# Nanobody variants against a Rotaria kinesin light chain

Target, kinesin light chain from Rotaria: MALKYFEKASAIDEKLLPVTHISWSITRSCVGDVHRLMGKYEMALSFHQKALNIQQNVECYPLELAITYTNLGETYREINDYSTALEYFRKGLRIRENMLAKNHPDLAAIYYNVAKVHLAIGQYSKAMKNVQQAVEIAQEKLPSNHPHLLDYKEAFEMIRKKI

Starting nanobody, numbered sequentially along the chain: EVQLVESGGGLVQPGGSLRLSCAASRFDFEYTPMYWVRQAPGKGLEWVSEINAFGDYTKYPDSVKGRFTISRDNAKNTLYLQMNSLRPEDTAVYYCAAIVTSYSAGFWRYRKYRGQGTLVTVSS

A model of the two together, with the target as the first chain:
Amino acid sequence: MALKYFEKASAIDEKLLPVTHISWSITRSCVGDVHRLMGKYEMALSFHQKALNIQQNVECYPLELAITYTNLGETYREINDYSTALEYFRKGLRIRENMLAKNHPDLAAIYYNVAKVHLAIGQYSKAMKNVQQAVEIAQEKLPSNHPHLLDYKEAFEMIRKKI
Amino acid sequence: EVQLVESGGGLVQPGGSLRLSCAASRFDFEYTPMYWVRQAPGKGLEWVSEINAFGDYTKYPDSVKGRFTISRDNAKNTLYLQMNSLRPEDTAVYYCAAIVTSYSAGFWRYRKYRGQGTLVTVSS
């Protein structure tokens, strides 16, 4: 399991872009994400925090930093620390909004995850605004039977019923 | 598979100018931030310029700031680098590069791509 994520990180060909300590930071974040998916949240946070520390002290590609922020956000959401999760999700979202097209599917994925946090803490109006953005992007960019679009629509209906 | 093809390199005297082009295909160029990187003889890759998907945010290291200008034409899927006031230390192979991200199965993926490069030689 961890070896496959090592190979995934190695498949990121660091010879294609400038190789610095920054490349090691994204590898640590990939390993941390394996731990998160396995439910090993303390290990996940440790690896993600090490990645973030490197990225804050050395120039890095903005989307690499954004991935580390949203990996932290997802990990904190899974341990029910919703305020910390939102803080990291917003940092990752801000970078992506500055770098990506506003209808990029990656933005929809983050809006959906932010909506799930707001739903969990009873902030239904904010949950609705975020899930609606996710659905709008996914309807434009994804096939009508795409699993993500179906997930976003299901969340939309769930939140609508709470209002 | 992502395809990036650079052109416009050549021999130029110090103080001269060149414009590099990069034809991009097989990915959503208009959604993707783009980069120029270079490799001088006997050295590693050096970041040269960054541009966001919209073309309204750019960034440069001090070594080229004020001399180089990155731009993009999303309708033509083409990235550009205008290089002015060229110096011998700008001699390098210049590469067009992209970072492409996606979210799938509960985790973030990203890939780094670059083209084959175009040689710029600045010499008297």

All structures and binding changes described here were computational predictions, not measurements.

## 1. Ile99 to Leu

With Ile99 to Leu in the binder's CDR3, the baseline was predicted to remain by far the better binder. Ile99 had rested against target Leu17, Tyr61 and Leu63, whereas the candidate could not be placed reliably. Leucine is similarly hydrophobic, so isoleucine's branching near the backbone may have mattered.

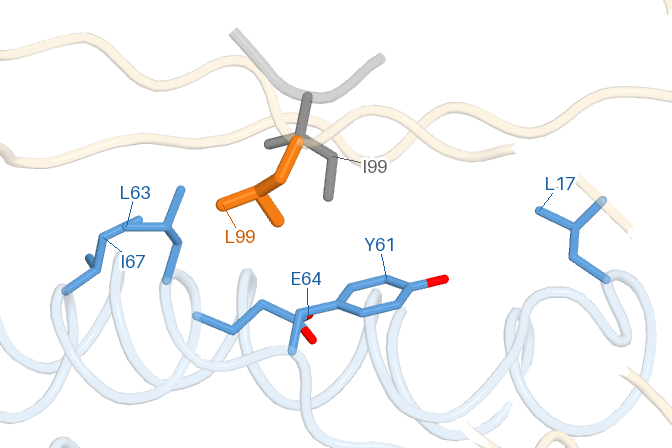
Ile99 to Leu beside target Leu17, Tyr61 and Leu63, with the old side chain gray, the new one orange and target residues blue. Throughout, dashed lines are the polar contacts of just the one model drawn; the discussion ignores those that don't recur across predictions.

## 2. Tyr31 to Phe and Trp108 to Tyr

Once Tyr31 to Phe in CDR1 and Trp108 to Tyr in CDR3 were introduced, predicted binding became far weaker. Tyr31 had hydrogen-bonded to target Lys141. Trp108 had lain against target Ile67, Arg96, Asp106, Ala109 and Ile110 while hydrogen-bonding to Thr70 and Glu74. The candidate gave no dependable complex, and either the missing hydroxyl or the smaller ring could have been responsible.

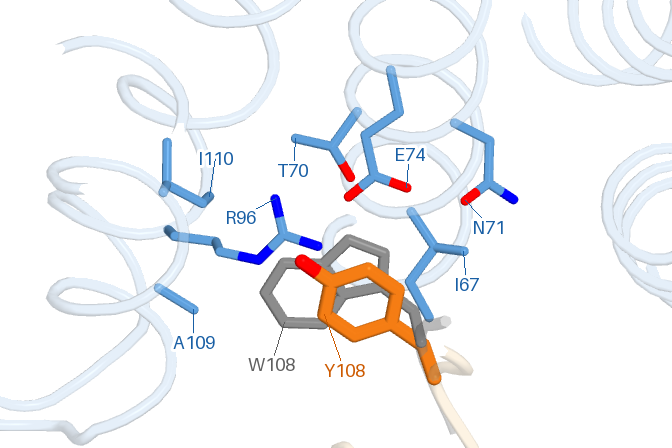
Trp108 to Tyr, laid onto the earlier design's pose, near target Ile67, Thr70, Glu74 and Ile110.

## 3. Phe54 to Tyr and Ser102 to Arg

The mutations were Phe54 to Tyr in CDR2 and Ser102 to Arg in CDR3, and the computed outcome was a decline in binding. Phe54 had contacted target Leu100 and Ala101, while Ser102 had only grazed target Asp106. The candidate's placement was uncertain, so contacts could not distinguish the effect of the added hydroxyl from that of the long, charged arginine.

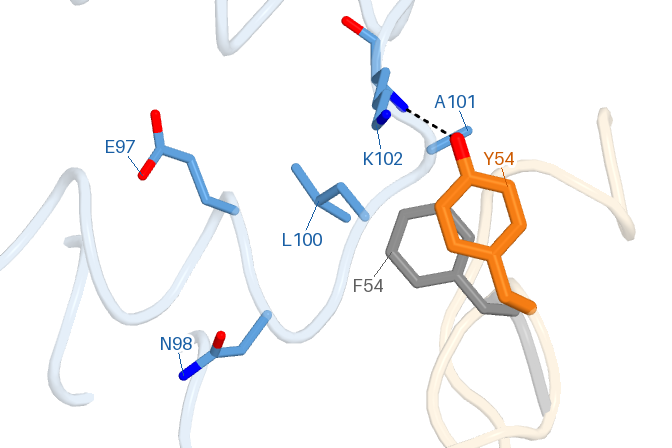
Phe54 to Tyr near target Leu100, Ala101 and Lys102.

## 4. Phe107 to Tyr and Tyr110 to Leu

Phe107 to Tyr with Tyr110 to Leu, both in CDR3: essentially no predicted change from the baseline. Phe107 had leaned on target Leu37, but the more polar tyrosine only brushed Leu37 and Asp33. Leu110 still contacted target Glu64 and Ile67, giving up Ile26 and the hydrogen bond to Glu64. Binder Phe54 also lost contact with target Leu100. These losses apparently cost little, and the baseline was retained.

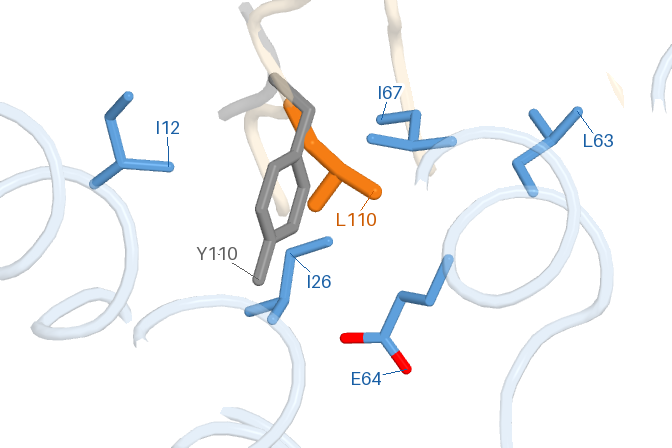
Tyr110 to Leu near target Ile26, Glu64 and Ile67.

## 5. Tyr103 to Leu

The binder was altered by Tyr103 to Leu in CDR3, and its modelled grip loosened greatly. The tyrosine had sat against target Ala109, and no reliable arrangement emerged with leucine. That modest contact did not explain so large a loss, though the ring may have helped shape the loop.

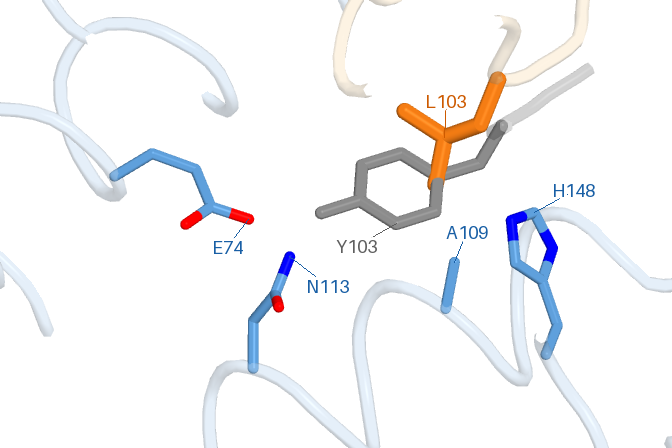
Tyr103 to Leu near target Glu74, Ala109, Asn113 and His148.

## 6. Gly106 to Asn and Tyr110 to Leu

With Gly106 to Asn and Tyr110 to Leu in CDR3, the candidate was predicted to outperform the baseline, and both mutations were carried forward. Asn106 hydrogen-bonded through its backbone to target Arg36, as glycine had. Leu110 again contacted target Glu64 and Ile67 without tyrosine's hydrogen bond or its reach to Ile26. The contacts did not account for the gain, although replacing a flexible glycine might have steadied the loop.

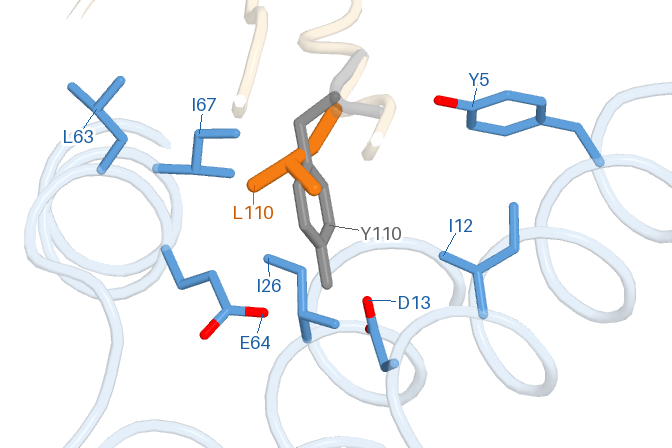
Tyr110 to Leu among target Ile26, Leu63, Glu64 and Ile67.

## 7. Phe107 to Thr

Once Phe107 to Thr was introduced, the nanobody became a tighter predicted binder and the new baseline. The phenyl ring had lain against target Phe6, Asp33, Val34 and Leu37. Threonine instead hydrogen-bonded to Asp33, and binder Asn106 settled against Leu37. A small hydrogen-bond donor seemed to suit this acidic spot better than a bulky ring.

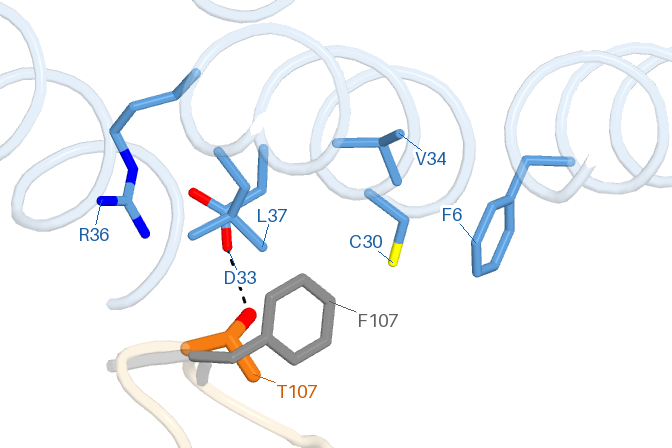
Phe107 to Thr near target Phe6, Asp33, Val34 and Leu37.

## 8. Leu110 to Tyr

The mutation was Leu110 to Tyr, and computed binding stayed about the same, so leucine was retained. Tyrosine kept the contact with target Ile67 and exchanged Glu64 for Ile26 and Cys30. Binder Tyr103 gained contact with target Glu74, while binder Lys112 lost target Tyr61. This neutral reversal hinted that Asn106 had driven the gain in candidate 6, though position 107 had since changed.

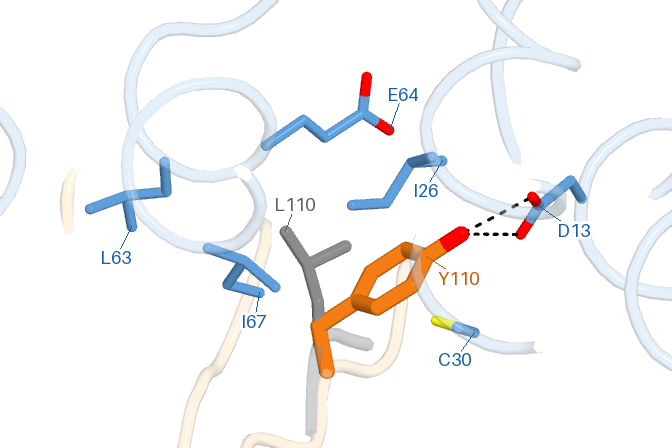
Leu110 to Tyr near target Ile26, Cys30, Glu64 and Ile67.

## 9. Tyr103 to Thr

Tyr103 to Thr: a large predicted regression from the baseline. The ring that had met target Ala109 was gone, and the binder no longer docked convincingly. Both hydrophobic leucine and small, polar threonine had now fared badly here, suggesting a need for the ring's size or flat shape.

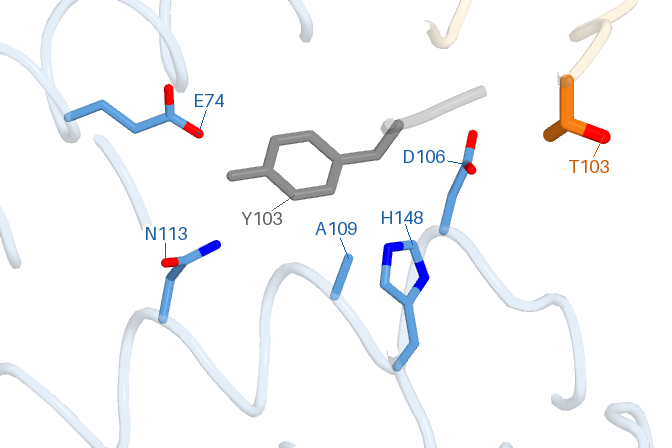
Tyr103 to Thr, superimposed on the earlier design's pose, near target Glu74, Ala109 and Asn113.

## 10. Thr32 to Asn

CDR1 was altered by Thr32 to Asn, which tightened the modelled grip and was kept. Threonine had made no consistent target contact, whereas asparagine hydrogen-bonded to target His104, plausibly because its amide reached farther. Binder Tyr31 also gained a backbone-to-backbone hydrogen bond with Ala101 in the same target loop, although binder Pro33 lost contact with target Leu100.

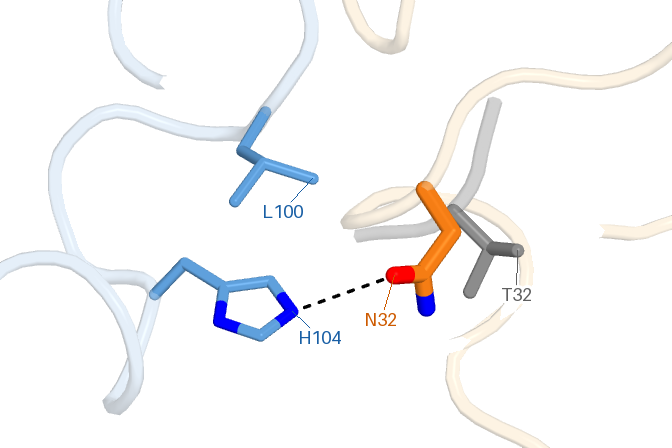
Thr32 to Asn near target Leu100 and His104.

## 11. Thr101 to Asp and Arg111 to Lys

With Thr101 to Asp and Arg111 to Lys in CDR3, the baseline was expected to remain much the better binder. Thr101 had contacted target Leu63 and Ile67 and hydrogen-bonded to Asp106. Aspartate traded these for a salt bridge with target Arg96, bringing its negative charge close to that of Asp106. Binder Trp108 lost its hydrogen bond to target Thr70, and new contacts from binder Tyr31 and Tyr103 did not compensate. Either residue at 111 scarcely reached target Asp13, so repulsion and lost packing at 101 were the likelier causes, though untested alone.

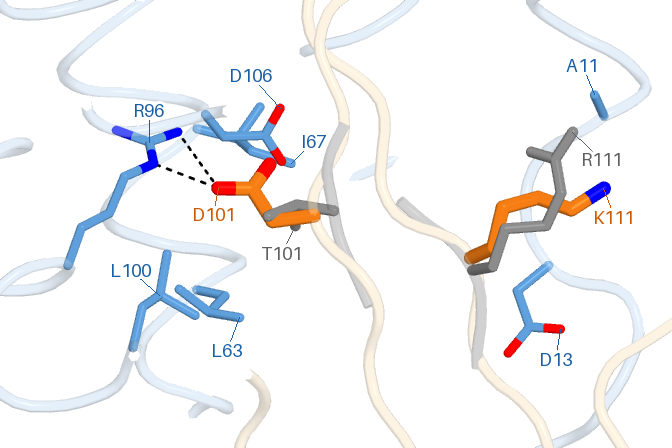
Thr101 to Asp and Arg111 to Lys with target Asp13, Leu63, Ile67, Arg96 and Asp106.

## 12. Leu110 to Asn

Once Leu110 to Asn was introduced, the nanobody became a far weaker predicted binder. Asparagine kept contact with target Ile67 but lost Glu64, while binder Tyr103 gained a hydrogen bond to target Asn113. Tyrosine had given up Glu64 harmlessly in candidate 8, so the cost more probably came from putting a polar amide against a hydrophobic surface.

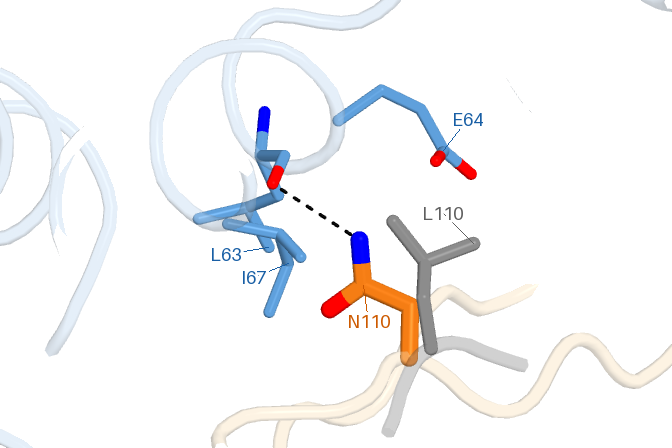
Leu110 to Asn near target Leu63, Glu64 and Ile67.

## 13. Tyr103 to Phe and Trp108 to Tyr

The mutations were Tyr103 to Phe and Trp108 to Tyr, and computed binding declined. Phe103 kept target Ala109, adding contact with His148 and a backbone hydrogen bond to Asp106. Tyr108 retained target Ile67, Thr70 and Ile110 but lost Arg96, Asp106 and Ala109, and hydrogen-bonded to Asn113 instead of Thr70. Among nearby shifts, binder Thr101 lost target Ile67. Poorer filling of the tryptophan's site was a plausible cause, consistent with candidate 2, but neither candidate isolated it.

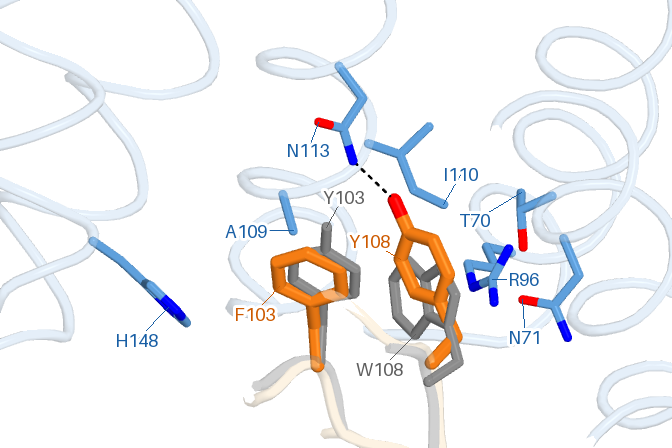
Tyr103 to Phe and Trp108 to Tyr near target Thr70, Ala109, Ile110, Asn113 and His148.

## 14. Leu110 to Phe

Leu110 to Phe: no appreciable predicted change from the baseline, which was retained. Like tyrosine, phenylalanine contacted target Ile26, Cys30 and Ile67 and left Glu64. Binder Tyr103 gained a hydrogen bond to target Glu74, and binder Ile99 lost target Leu63. Position 110 appeared to need hydrophobic bulk more than a particular shape.

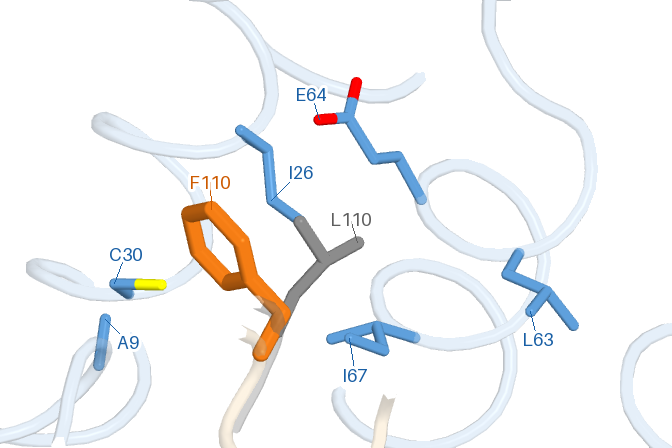
Leu110 to Phe near target Ile26, Cys30 and Ile67.

## 15. Trp108 to Pro

The binder was altered by Trp108 to Pro, and its modelled grip loosened drastically. Tryptophan had spanned the target's helical surface from Ile67 and Thr70 to Ala109 and Ile110, while the proline candidate yielded no trustworthy complex. Proline could supply neither the broad ring nor its hydrogen-bond donor, and may also have distorted CDR3.

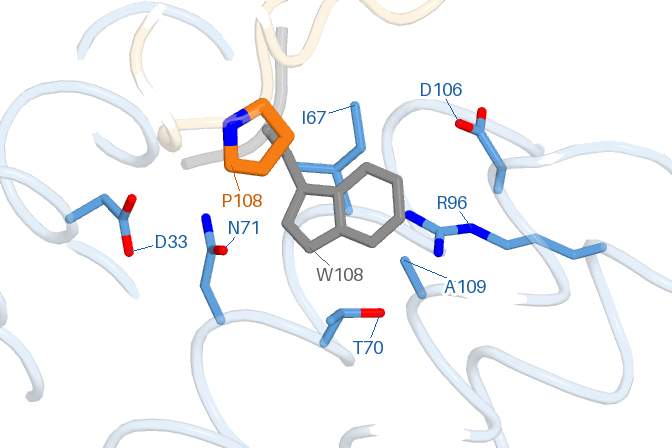
Trp108 to Pro near target Ile67, Thr70, Arg96, Asp106 and Ala109.

## 16. Phe54 to Tyr and Leu110 to Tyr

With Phe54 to Tyr and Leu110 to Tyr, the candidate was predicted to outperform the baseline, and both mutations were kept. Phe54 had contacted target Leu100, Ala101 and Lys102. Tyr54 stayed against Ala101 and hydrogen-bonded to the Lys102 backbone. Tyr110 again exchanged target Glu64 for Ile26 and Cys30 while keeping Ile67. Binder Tyr35 and Ile99 gained contacts with target Pro62 and Glu64 respectively, and binder Tyr103 hydrogen-bonded to target Glu74.

Because Leu110 to Tyr had been neutral on an earlier baseline, Tyr54 was the likelier contributor, though it was never tested alone. The result also cast suspicion on Arg102 in candidate 3.

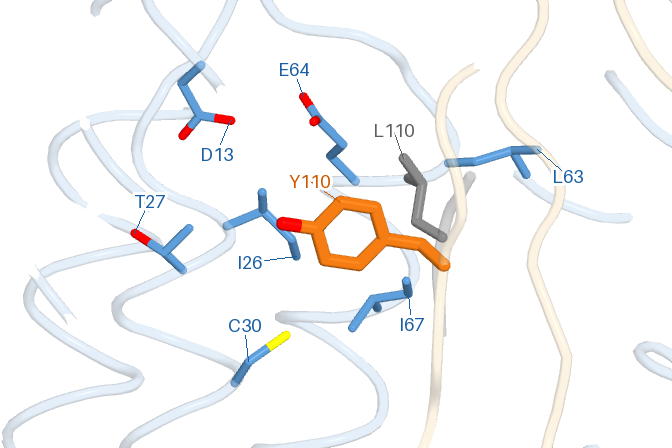
Leu110 to Tyr near target Ile26, Thr27, Cys30 and Ile67.

## The final design and the target's preferences

Candidate 16 ranked highest and was predicted to bind far better than the start. Its net mutations were Thr32 to Asn, Phe54 to Tyr, Gly106 to Asn and Phe107 to Thr, with position 110 back at tyrosine.

Final sequence: EVQLVESGGGLVQPGGSLRLSCAASRFDFEYNPMYWVRQAPGKGLEWVSEINAYGDYTKYPDSVKGRFTISRDNAKNTLYLQMNSLRPEDTAVYYCAAIVTSYSANTWRYRKYRGQGTLVTVSS

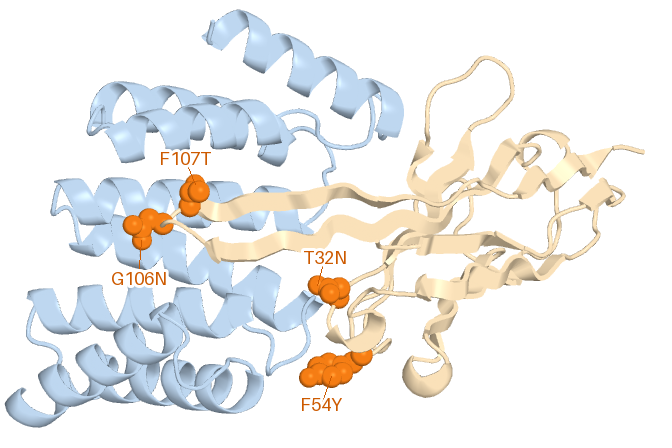
The whole final complex, with the target pale blue, the binder pale orange and side chains that differ from the start as orange spheres.

The predictions favored a CDR3 that covered the target's helical surface with Ile99, Thr101, Tyr103 and Trp108. Single mutations pointed to isoleucine's shape at 99 and large rings at 103 and 108, while support for a small, uncharged residue at 101 came from a paired change. Position 110 accepted leucine, phenylalanine or tyrosine against target Ile67.

Around that core, the predictions favored neutral hydrogen-bonding residues: binder Thr107 facing target Asp33, Asn32 facing target His104 and, less certainly, Tyr54 at the target's Lys102 backbone and Asn106 beside target Arg36. They disfavored leucine at binder position 99, ring removal at 103 or 108, a small polar amide at 110 and, probably, a negative charge at 101 next to target Asp106.